# A minibinder against Bacillota dihydrofolate reductase

The starting design was a helical binder of 78 residues, with its fifth helix laid against a largely hydrophobic surface of dihydrofolate reductase from Bacillota. All structures and binding effects described here come from prediction, and none was measured.

Target sequence: MSLSIIAAMDQNQLIGQNGKLPWKLPADLRYFKQTTMGSAIIMGRKTFESIGSPLAGRKNIILSKNKNYSAEGCEIIHSKKEILNRFLVQKKEAFIIGGLKIFQLFLPYCDKLYLTIIEHEFSGDTYFPEIDFDNWIKIQVKKGVTDCENPYEYYHNIYLRKKGK

Starting design: LSKKFFKDLKKFLKKEAKEKDPEKFYKKLKGFFNRKGVSMKEFFKEFGMSIKELKNDIKNGIFPFDFLFEMYLYGYAD

The two are predicted to dock like this:
């Protein structure tokens, strides 16, 4: 257990519209913070530059092919292979947090998926890569809080990759 | 609230993130909201954050960074 994806999506696996989420779900971002705290988080350069600073309490790792790229408080890794070499053999969990290209690169290698599934159909242009759920075991289903600030039915699901898949 | 408000807030938070005194940072943040005529309590309530939680996250260095990430995800400043 070494490399995980954490992502939120609608029931059609939509993850974005014009570079943003088409929903507001603050309780899900609290879940993200709680789940990733103390771990390494791996993101693309564009995702990091939009935040502008490292997320506190987590080891911030940026994947960038630009060998001259640097960011204060972050570790820069230049290739998928280097990330895999470091994190596939470690016992401590690391989280792939996006964007889409980063999800595409690492989905084949992740042992675990933390997926928030929103039971709603949004309009958008960006979809999570296809998941063959026959290769995955759902090990947790946890209903999220629905209230006026979080106006959707949604679930924090955890999936474990089947052995040999 | 307008895209201009969120752009101004993003710029303010990025500038003031280097302030290491949590109480001084909080006072500056409250000043920003007062100057804009926006209730800080009601604003952060819409992001699922009480003032108590806000103060704690400032003290622990979590705010403003996770909040800036939320703004990016939801596109508030774009």
């Amino acid at each position: 257990m070494s490399l995980s994806i954490i992502a939120a999506m609608d029931q059609n696996q939509l993850i974005g519209q014009n570079g943003k989420l088409p929903w507001k779900l603050p309780a899900d971002l609290r879940y993200f913070k709680q789940t990733t705290m103390g771990s390494a988080i791996i993101m693309g350069r564009k995702t990091f530059e939009s935040i502008g600073s490292p997320l506190a309490g987590r080891k911030n790792i940026i994947l960038s092919k630009n060998k001259n790229y640097s960011a204060e408080g972050c570790e820069i890794i230049h290739s998928k292979k280097e990330i895999l070499n470091r994190f596939l053999v470690q016992k401590k969990e690391a989280f792939i947090i996006g964007g889409l290209k980063i999800f595409q690169l690492f989905l084949p290698y992740c042992d675990k998926l933390y997926l928030t599934i929103i039971e709603h159909e949004f309009s958008g242009d960006t979809y999570f890569p296809e998941i063959d759920f026959d290769n995955w075991i759902k090990i947790q289903v946890k209903k999220g809080v629905t209230d006026c600030e979080n106006p959707y039915e949604y679930y924090h699901n955890i999936y474990l990759r089947k052995k040999g898949k | 609230l307008s895209k201009k408000f969120f752009k101004d807030l993003k710029k303010f938070l990025k500038k003031e993130a280097k302030e290491k005194d949590p109480e001084k940072f909080y006072k500056k943040l409250k000043g920003f909201f007062n100057r804009k005529g926006v209730s800080m309590k009601e604003f952060f309530k819409e992001f699922g954050m009480s003032i108590k939680e806000l103060k704690n996250d400032i003290k622990n260095g979590i705010f403003p960074f996770d909040f800036l990430f939320e703004m990016y995800l939801y596109g508030y400043a774009d």

From helix 5, Phe69 packed against target Phe32, Ile51 and Leu55, while Leu73 and Tyr74 covered target Leu21 and Leu29. Both also made hydrogen bonds, Leu73 from its backbone to that of target Leu21, and Tyr74 to the backbone of target Leu25. Around this centre, binder Glu53, Asp57 and Asp66 formed salt bridges with target Arg30, Lys33 and Arg58, respectively. Each new design was built on the best design so far and compared with it.

## The face of helix 5

Binding after F69W + Y74V was predicted to be weaker, and the binder could not be placed with confidence. Tryptophan may have crowded the site that Phe69 occupied. Valine has neither the reach of Tyr74, which spanned target Leu21, Trp23, Lys24, Leu25 and Leu29, nor its hydroxyl. Either edit could have been responsible.

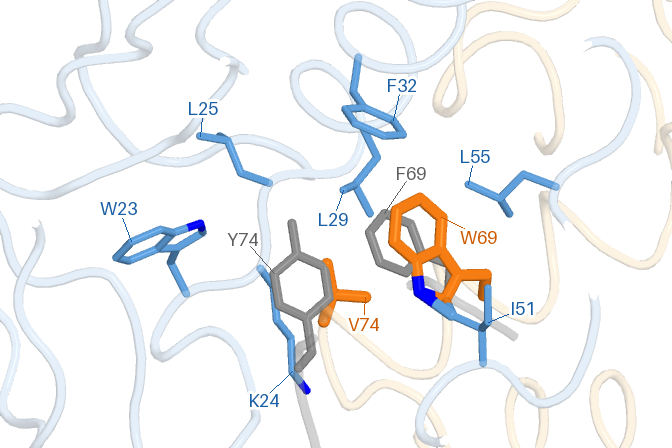
Y74V and F69W with target Trp23, Leu25, Leu29, Phe32, Ile51 and Leu55; old side chains are gray, new ones orange and target residues blue. Here and below, any dashes link polar atoms that lie close in one sampled model; the text counts only contacts that most of the models share.

Next came F47L + D66Y + L68R + L73A, which diminished predicted binding and left the pose uncertain. Binder Phe47 and Leu68 had contributed little contact. The likelier costs were the charge that Asp66 offered to target Arg58 and the Leu73 side chain, since alanine is too short to cover the same target leucines.

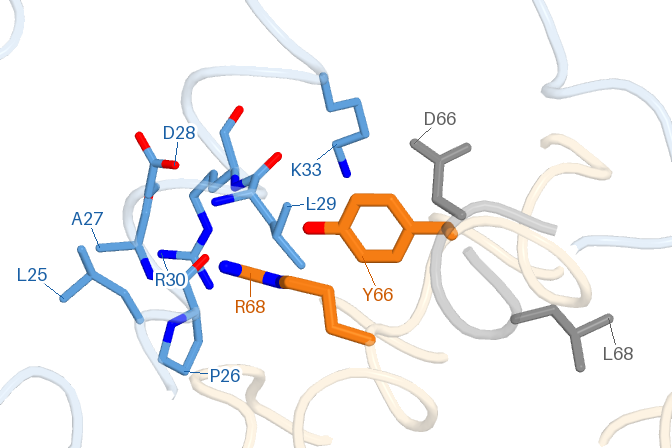
D66Y and L68R, laid onto the earlier design's pose, near target Leu25, Pro26, Leu29, Arg30 and Lys33.

The E70K + L73V design was classed as lowering predicted affinity, again without a reliable pose. Both original side chains had packed on target Leu29. Lysine brought positive charge toward a surface already bearing Arg30 and Lys33, and valine is shorter than leucine and less comfortable in a helix. Both are plausible costs.

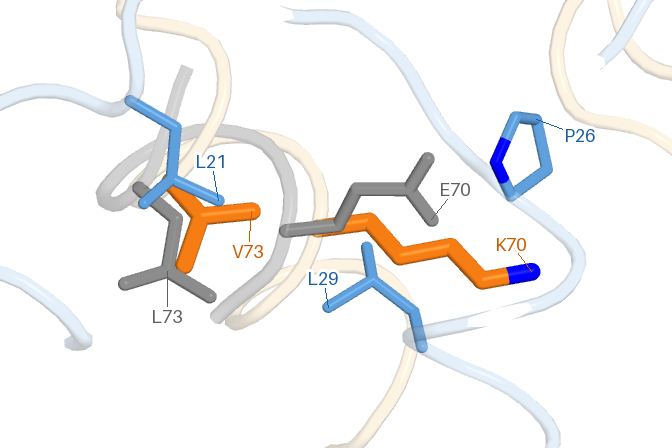
L73V and E70K beside target Leu21, Pro26 and Leu29.

## The loop at 62 and the start of helix 5

Given I62D, the model expected essentially unaltered binding. Ile62, in the binder loop before helix 5, had only grazed target Lys33, Met37 and Ala56. Aspartate packed against Lys33 and formed a salt bridge with it, while binder Phe65 and Tyr72 gained contact with target Ala56 and Ile51, respectively. An exposed ion pair may barely repay the cost of shedding water. The edit was not kept.

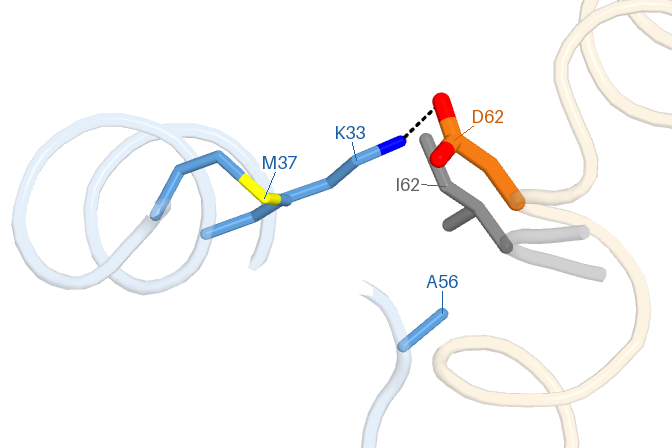
I62D with target Lys33, Met37 and Ala56.

Predicted binding after E16L + S39D + I62L was much stronger, and this became the best design so far. Leu62 settled onto target Met37 and Ala56, and binder Phe65 also picked up Ala56. Leucine branches farther from the backbone than isoleucine, which may have suited this nonpolar patch. Binder positions 16 and 39 made no lasting contact before or after, but could have acted through the fold, so the credit cannot go to Leu62 alone.

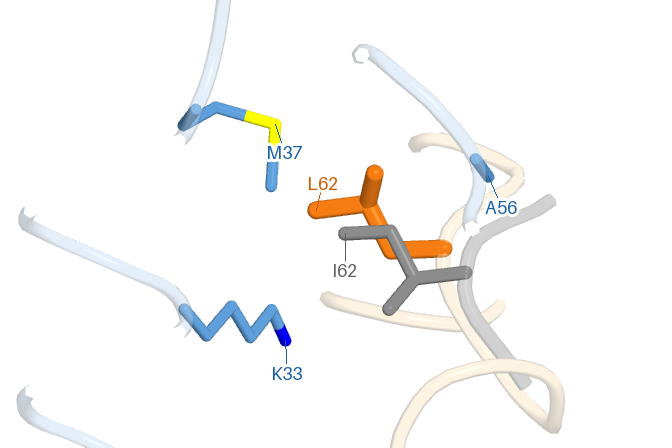
I62L with target Lys33, Met37 and Ala56.

The following design carried K14L + K15E + F65S + F67I. Predicted binding was enhanced, and all four edits were carried forward. Where Phe65 had rested on target Ala56, serine hydrogen-bonded to that residue's backbone and packed on target Leu55. A small hydroxyl is a natural partner for exposed loop backbone, although its share of the gain was not isolated. Binder Leu14 only brushed target Gly52 and Ser53, and positions 15 and 67 had no steady contacts.

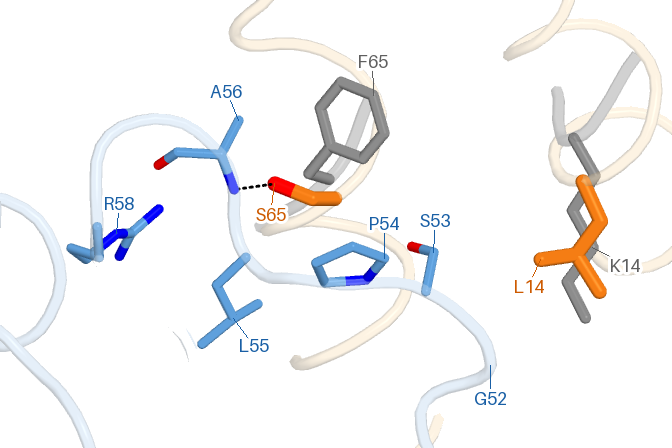
F65S and K14L along target Gly52, Ser53, Pro54, Leu55, Ala56 and Arg58.

## Along helix 5 and its flanks

The combination E46D + S65R + L68F + F69K was classed as sharply reducing predicted affinity, with no dependable pose. Binder positions 46 and 68 had been marginal contacts. Lys69, however, put a charge where a ring had met target Phe32, Ile51 and Leu55, and Arg65 replaced the serine hydroxyl with a long cation near target Arg58. Either could have disrupted the interface.

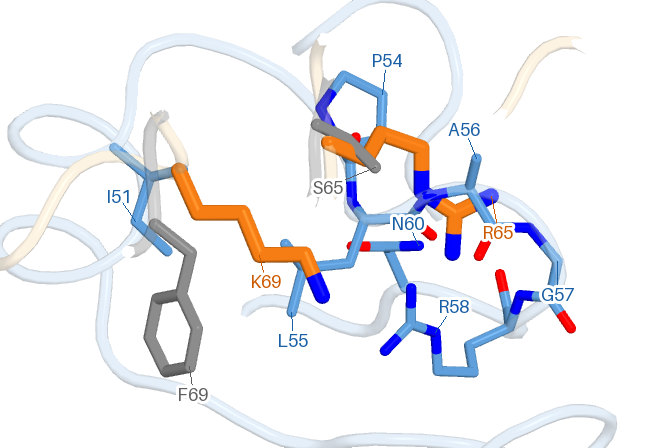
F69K and S65R, laid onto the earlier design's pose, near target Ile51, Leu55, Ala56 and Arg58.

Given Y72F + Y76F, the model expected diminished binding. Binder position 72 still packed on target Thr47, Ser50 and Ile51, and position 76 on target Lys24, so the contacts did not explain the loss. Only two hydroxyls had been removed, which suggests that at least one was useful in these rather polar surroundings.

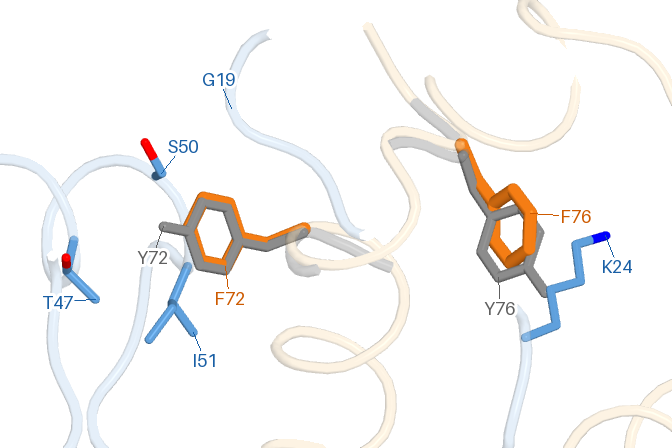
Y72F and Y76F with target Gly19, Lys24, Thr47, Ser50 and Ile51.

Binding after E70D + Y74D was predicted to be far weaker, and no convincing pose emerged. Glu70 had lain against target Leu29, and Tyr74 had covered target Leu21, Trp23, Lys24 and Leu29 while bonding to the Leu25 backbone. Two short carboxylates probably could not replace that packing, and aspartate also tends to destabilize helices.

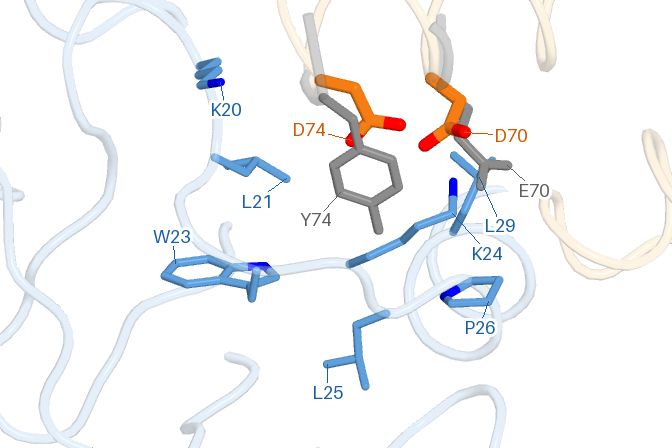
Y74D and E70D beside target Leu21, Trp23, Lys24, Leu25 and Leu29.

With E53L + S65L + D66N, predicted binding was greatly diminished and the placement was unreliable. Binder Glu53 was by then only just in contact with target Arg30. Leu65 could not donate serine's side-chain hydrogen bond, and Asn66 lacked the charge with which Asp66, packed against target Lys33, had paired with Arg58. Losing these neighbouring polar anchors together may explain the drop.

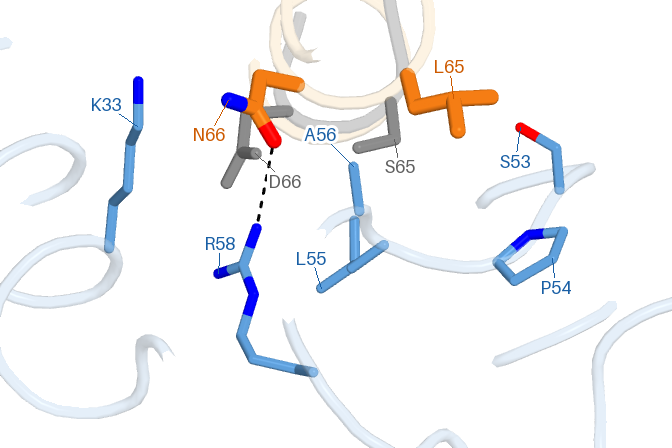
S65L and D66N near target Lys33, Leu55, Ala56 and Arg58.

The E46R + S65M + E70W design was classed as strongly lowering predicted affinity, though it retained a pose. Met65 lost the bond to target Ala56 and merely skimmed Ser53, Pro54 and Leu55. Trp70 packed on target Pro26 as well as Leu29, binder Leu14 gained target Ser53, and binder Arg46 stayed peripheral. Meanwhile binder Leu62 came off target Ala56 and Leu73 came off target Leu29, as though the bulkier side chains had shifted the helix.

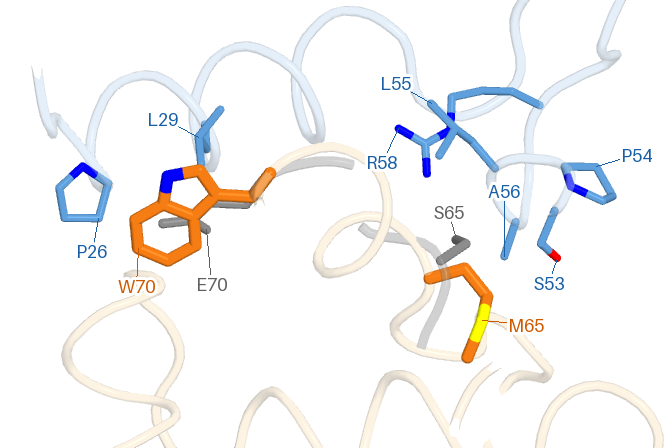
S65M and E70W with target Pro26, Leu29, Ser53, Pro54, Leu55 and Ala56.

Given E46M + S65D, the model expected much poorer binding and found no trustworthy pose. Binder Glu46 had hardly touched target Pro26 and Glu149, so suspicion fell mainly on position 65. Aspartate is small, but its carboxylate cannot donate a hydrogen bond as serine can, and it would be costly to bury against target Leu55.

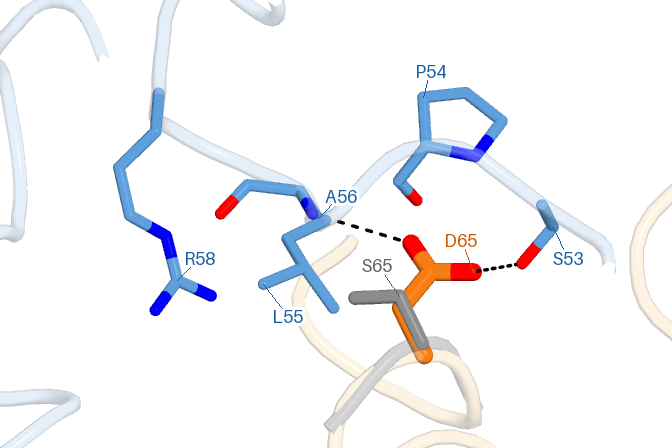
S65D beside target Ser53, Pro54, Leu55, Ala56 and Arg58.

## Around target Leu21 and the binder's helical bundle

Predicted binding after E46N + Y74W + Y76H was weaker. Trp74 kept target Leu21 and Lys24 and reached Pro26, but it gave up packing on Trp23 and Leu29, and its hydrogen bond moved from the Leu25 backbone to that of Trp23. His76 traded packing on target Lys24 for a hydrogen bond, and binder Asn46 remained marginal. Tyrosine's shape and hydroxyl position may fit position 74 better than an indole does.

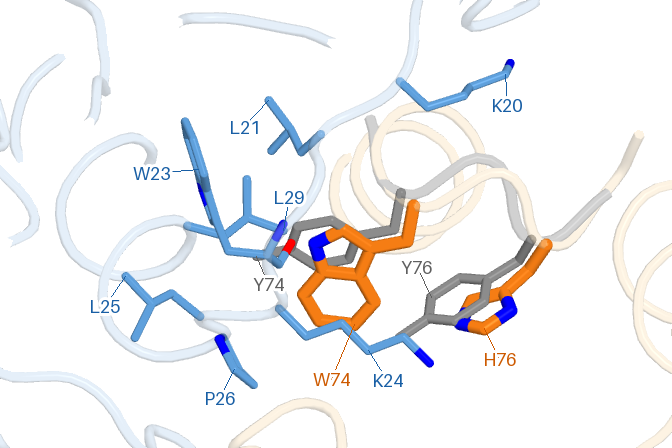
Y74W and Y76H with target Leu21, Trp23, Lys24, Leu25, Pro26 and Leu29.

Another design combined L14F + F47L + G48S + L73M, and predicted binding was reduced. Met73 preserved the backbone bond and packing with target Leu21 but lost Leu29. Binder Ser48 exchanged glycine's backbone bond to target Arg30 for packing on Pro26 and a bond to Asn150. Binder Tyr72 gained a backbone hydrogen bond to target Lys20, while Phe14 and Leu47 made only glancing contact. The new interactions apparently did not make up for what was lost.

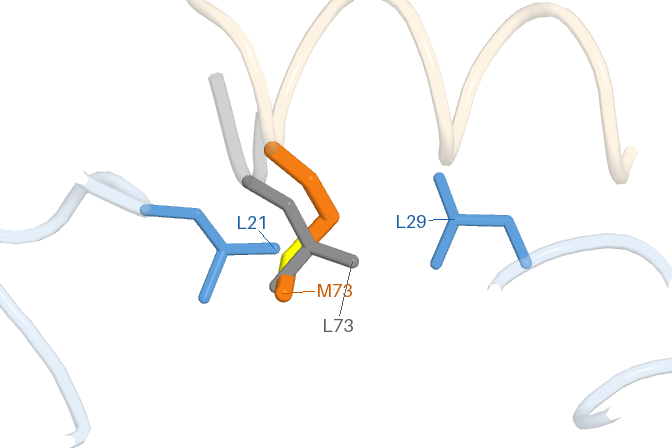
L73M with target Leu21 and Leu29.

The pair L14F + S65R was classed as severely reducing predicted affinity, and the pose became uncertain. Binder Phe14 had been compatible with a defined pose in the preceding design, which pointed toward Arg65. As before, arginine would have removed the hydroxyl bonded to target Ala56 and brought a like charge near target Arg58.

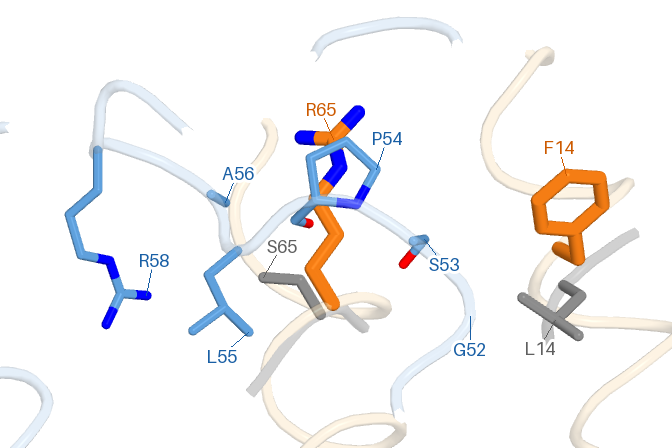
S65R and L14F near target Gly52, Ser53, Leu55, Ala56 and Arg58.

Given F25Q alone, the model expected improved binding, and this became the best design so far. Neither side chain at this position in binder helix 2 made steady contact with the target, so the interface offered no explanation. A polar, helix-friendly residue may simply have suited the binder's own fold.

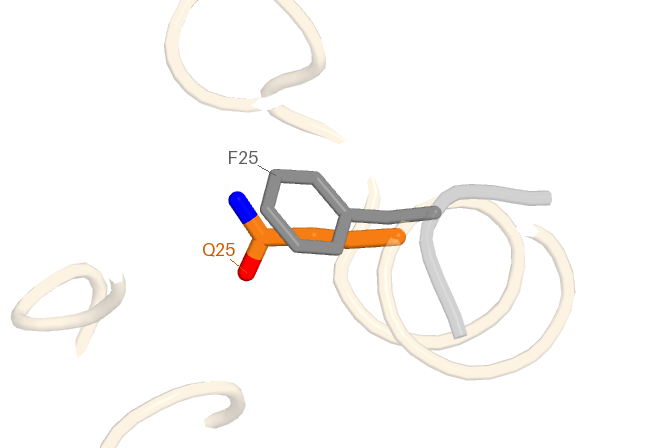
F25Q in the binder, with no target residue close enough to be drawn.

## Facing target Leu29 and Phe32

Binding after F69Y + E70S was predicted to be stronger, and both edits were kept. Tyr69 retained the packing on target Phe32, Ile51 and Leu55, and Ser70 still touched target Leu29. Binder Lys45 gained a salt bridge with target Glu149, while Leu73 lost target Leu29 and Tyr74 lost target Trp23. Keeping a six-membered ring at 69 while removing a charge beside Leu29 may have let the binder settle more favourably, but the two edits were not separated.

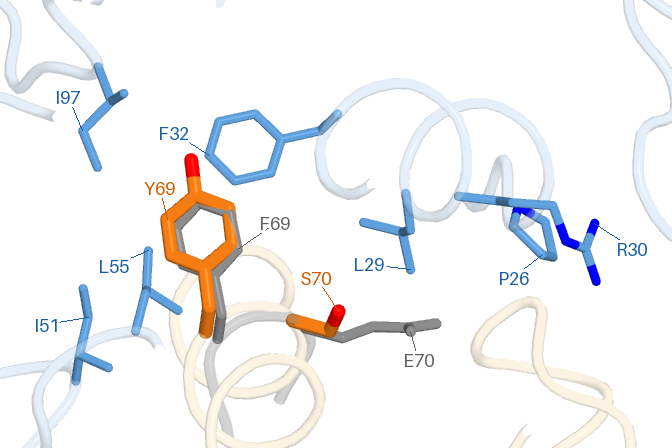
F69Y and E70S with target Leu29, Arg30, Phe32, Ile51, Leu55 and Ile97.

## What the target wants

That design was the best overall, with a confidently modelled interface and predicted binding far stronger than at the start. It carried K14L + K15E + E16L + F25Q + S39D + I62L + F65S + F67I + F69Y + E70S.

Final design: LSKKFFKDLKKFLLELAKEKDPEKQYKKLKGFFNRKGVDMKEFFKEFGMSIKELKNDIKNGLFPSDILYSMYLYGYAD

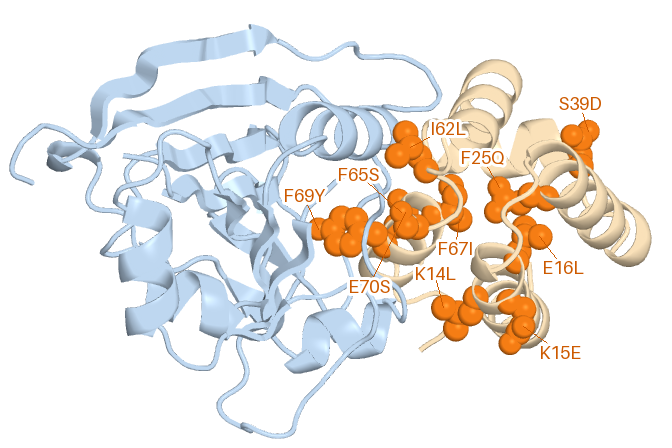
The whole final complex, with the target pale blue, the binder pale orange and side chains that differ from the start as orange spheres.

The predictions favoured a binder anchored by helix 5, although most preferences were inferred from combined edits. Position 69 suited tyrosine or phenylalanine against target Phe32, Ile51 and Leu55. Leu73 and Tyr74 were preferred over target Leu21, with their hydrogen bonds to the target backbone intact, and tyrosines at 72 and 76 served the edges. Leucine at 62 suited target Met37 and Ala56. Small, neutral serine was favoured at 65, bonded to the target Ala56 backbone, and at 70, against target Leu29.

At the rim, the best design paired binder Glu53, Asp57 and Asp66 with target Arg30, Lys33 and Arg58, and binder Lys45 with target Glu149. It also kept Gly48 bonded to target Arg30 and had glutamine at binder position 25, away from the interface.

The predictions argued against charges at 69 or 74, tryptophan at 69, 70 or 74, shorter side chains at 73 or 74, loss of the acid at 66, and replacing Ser65 with a longer or charged residue. An extra salt bridge or hydrogen bond did not by itself ensure better predicted binding.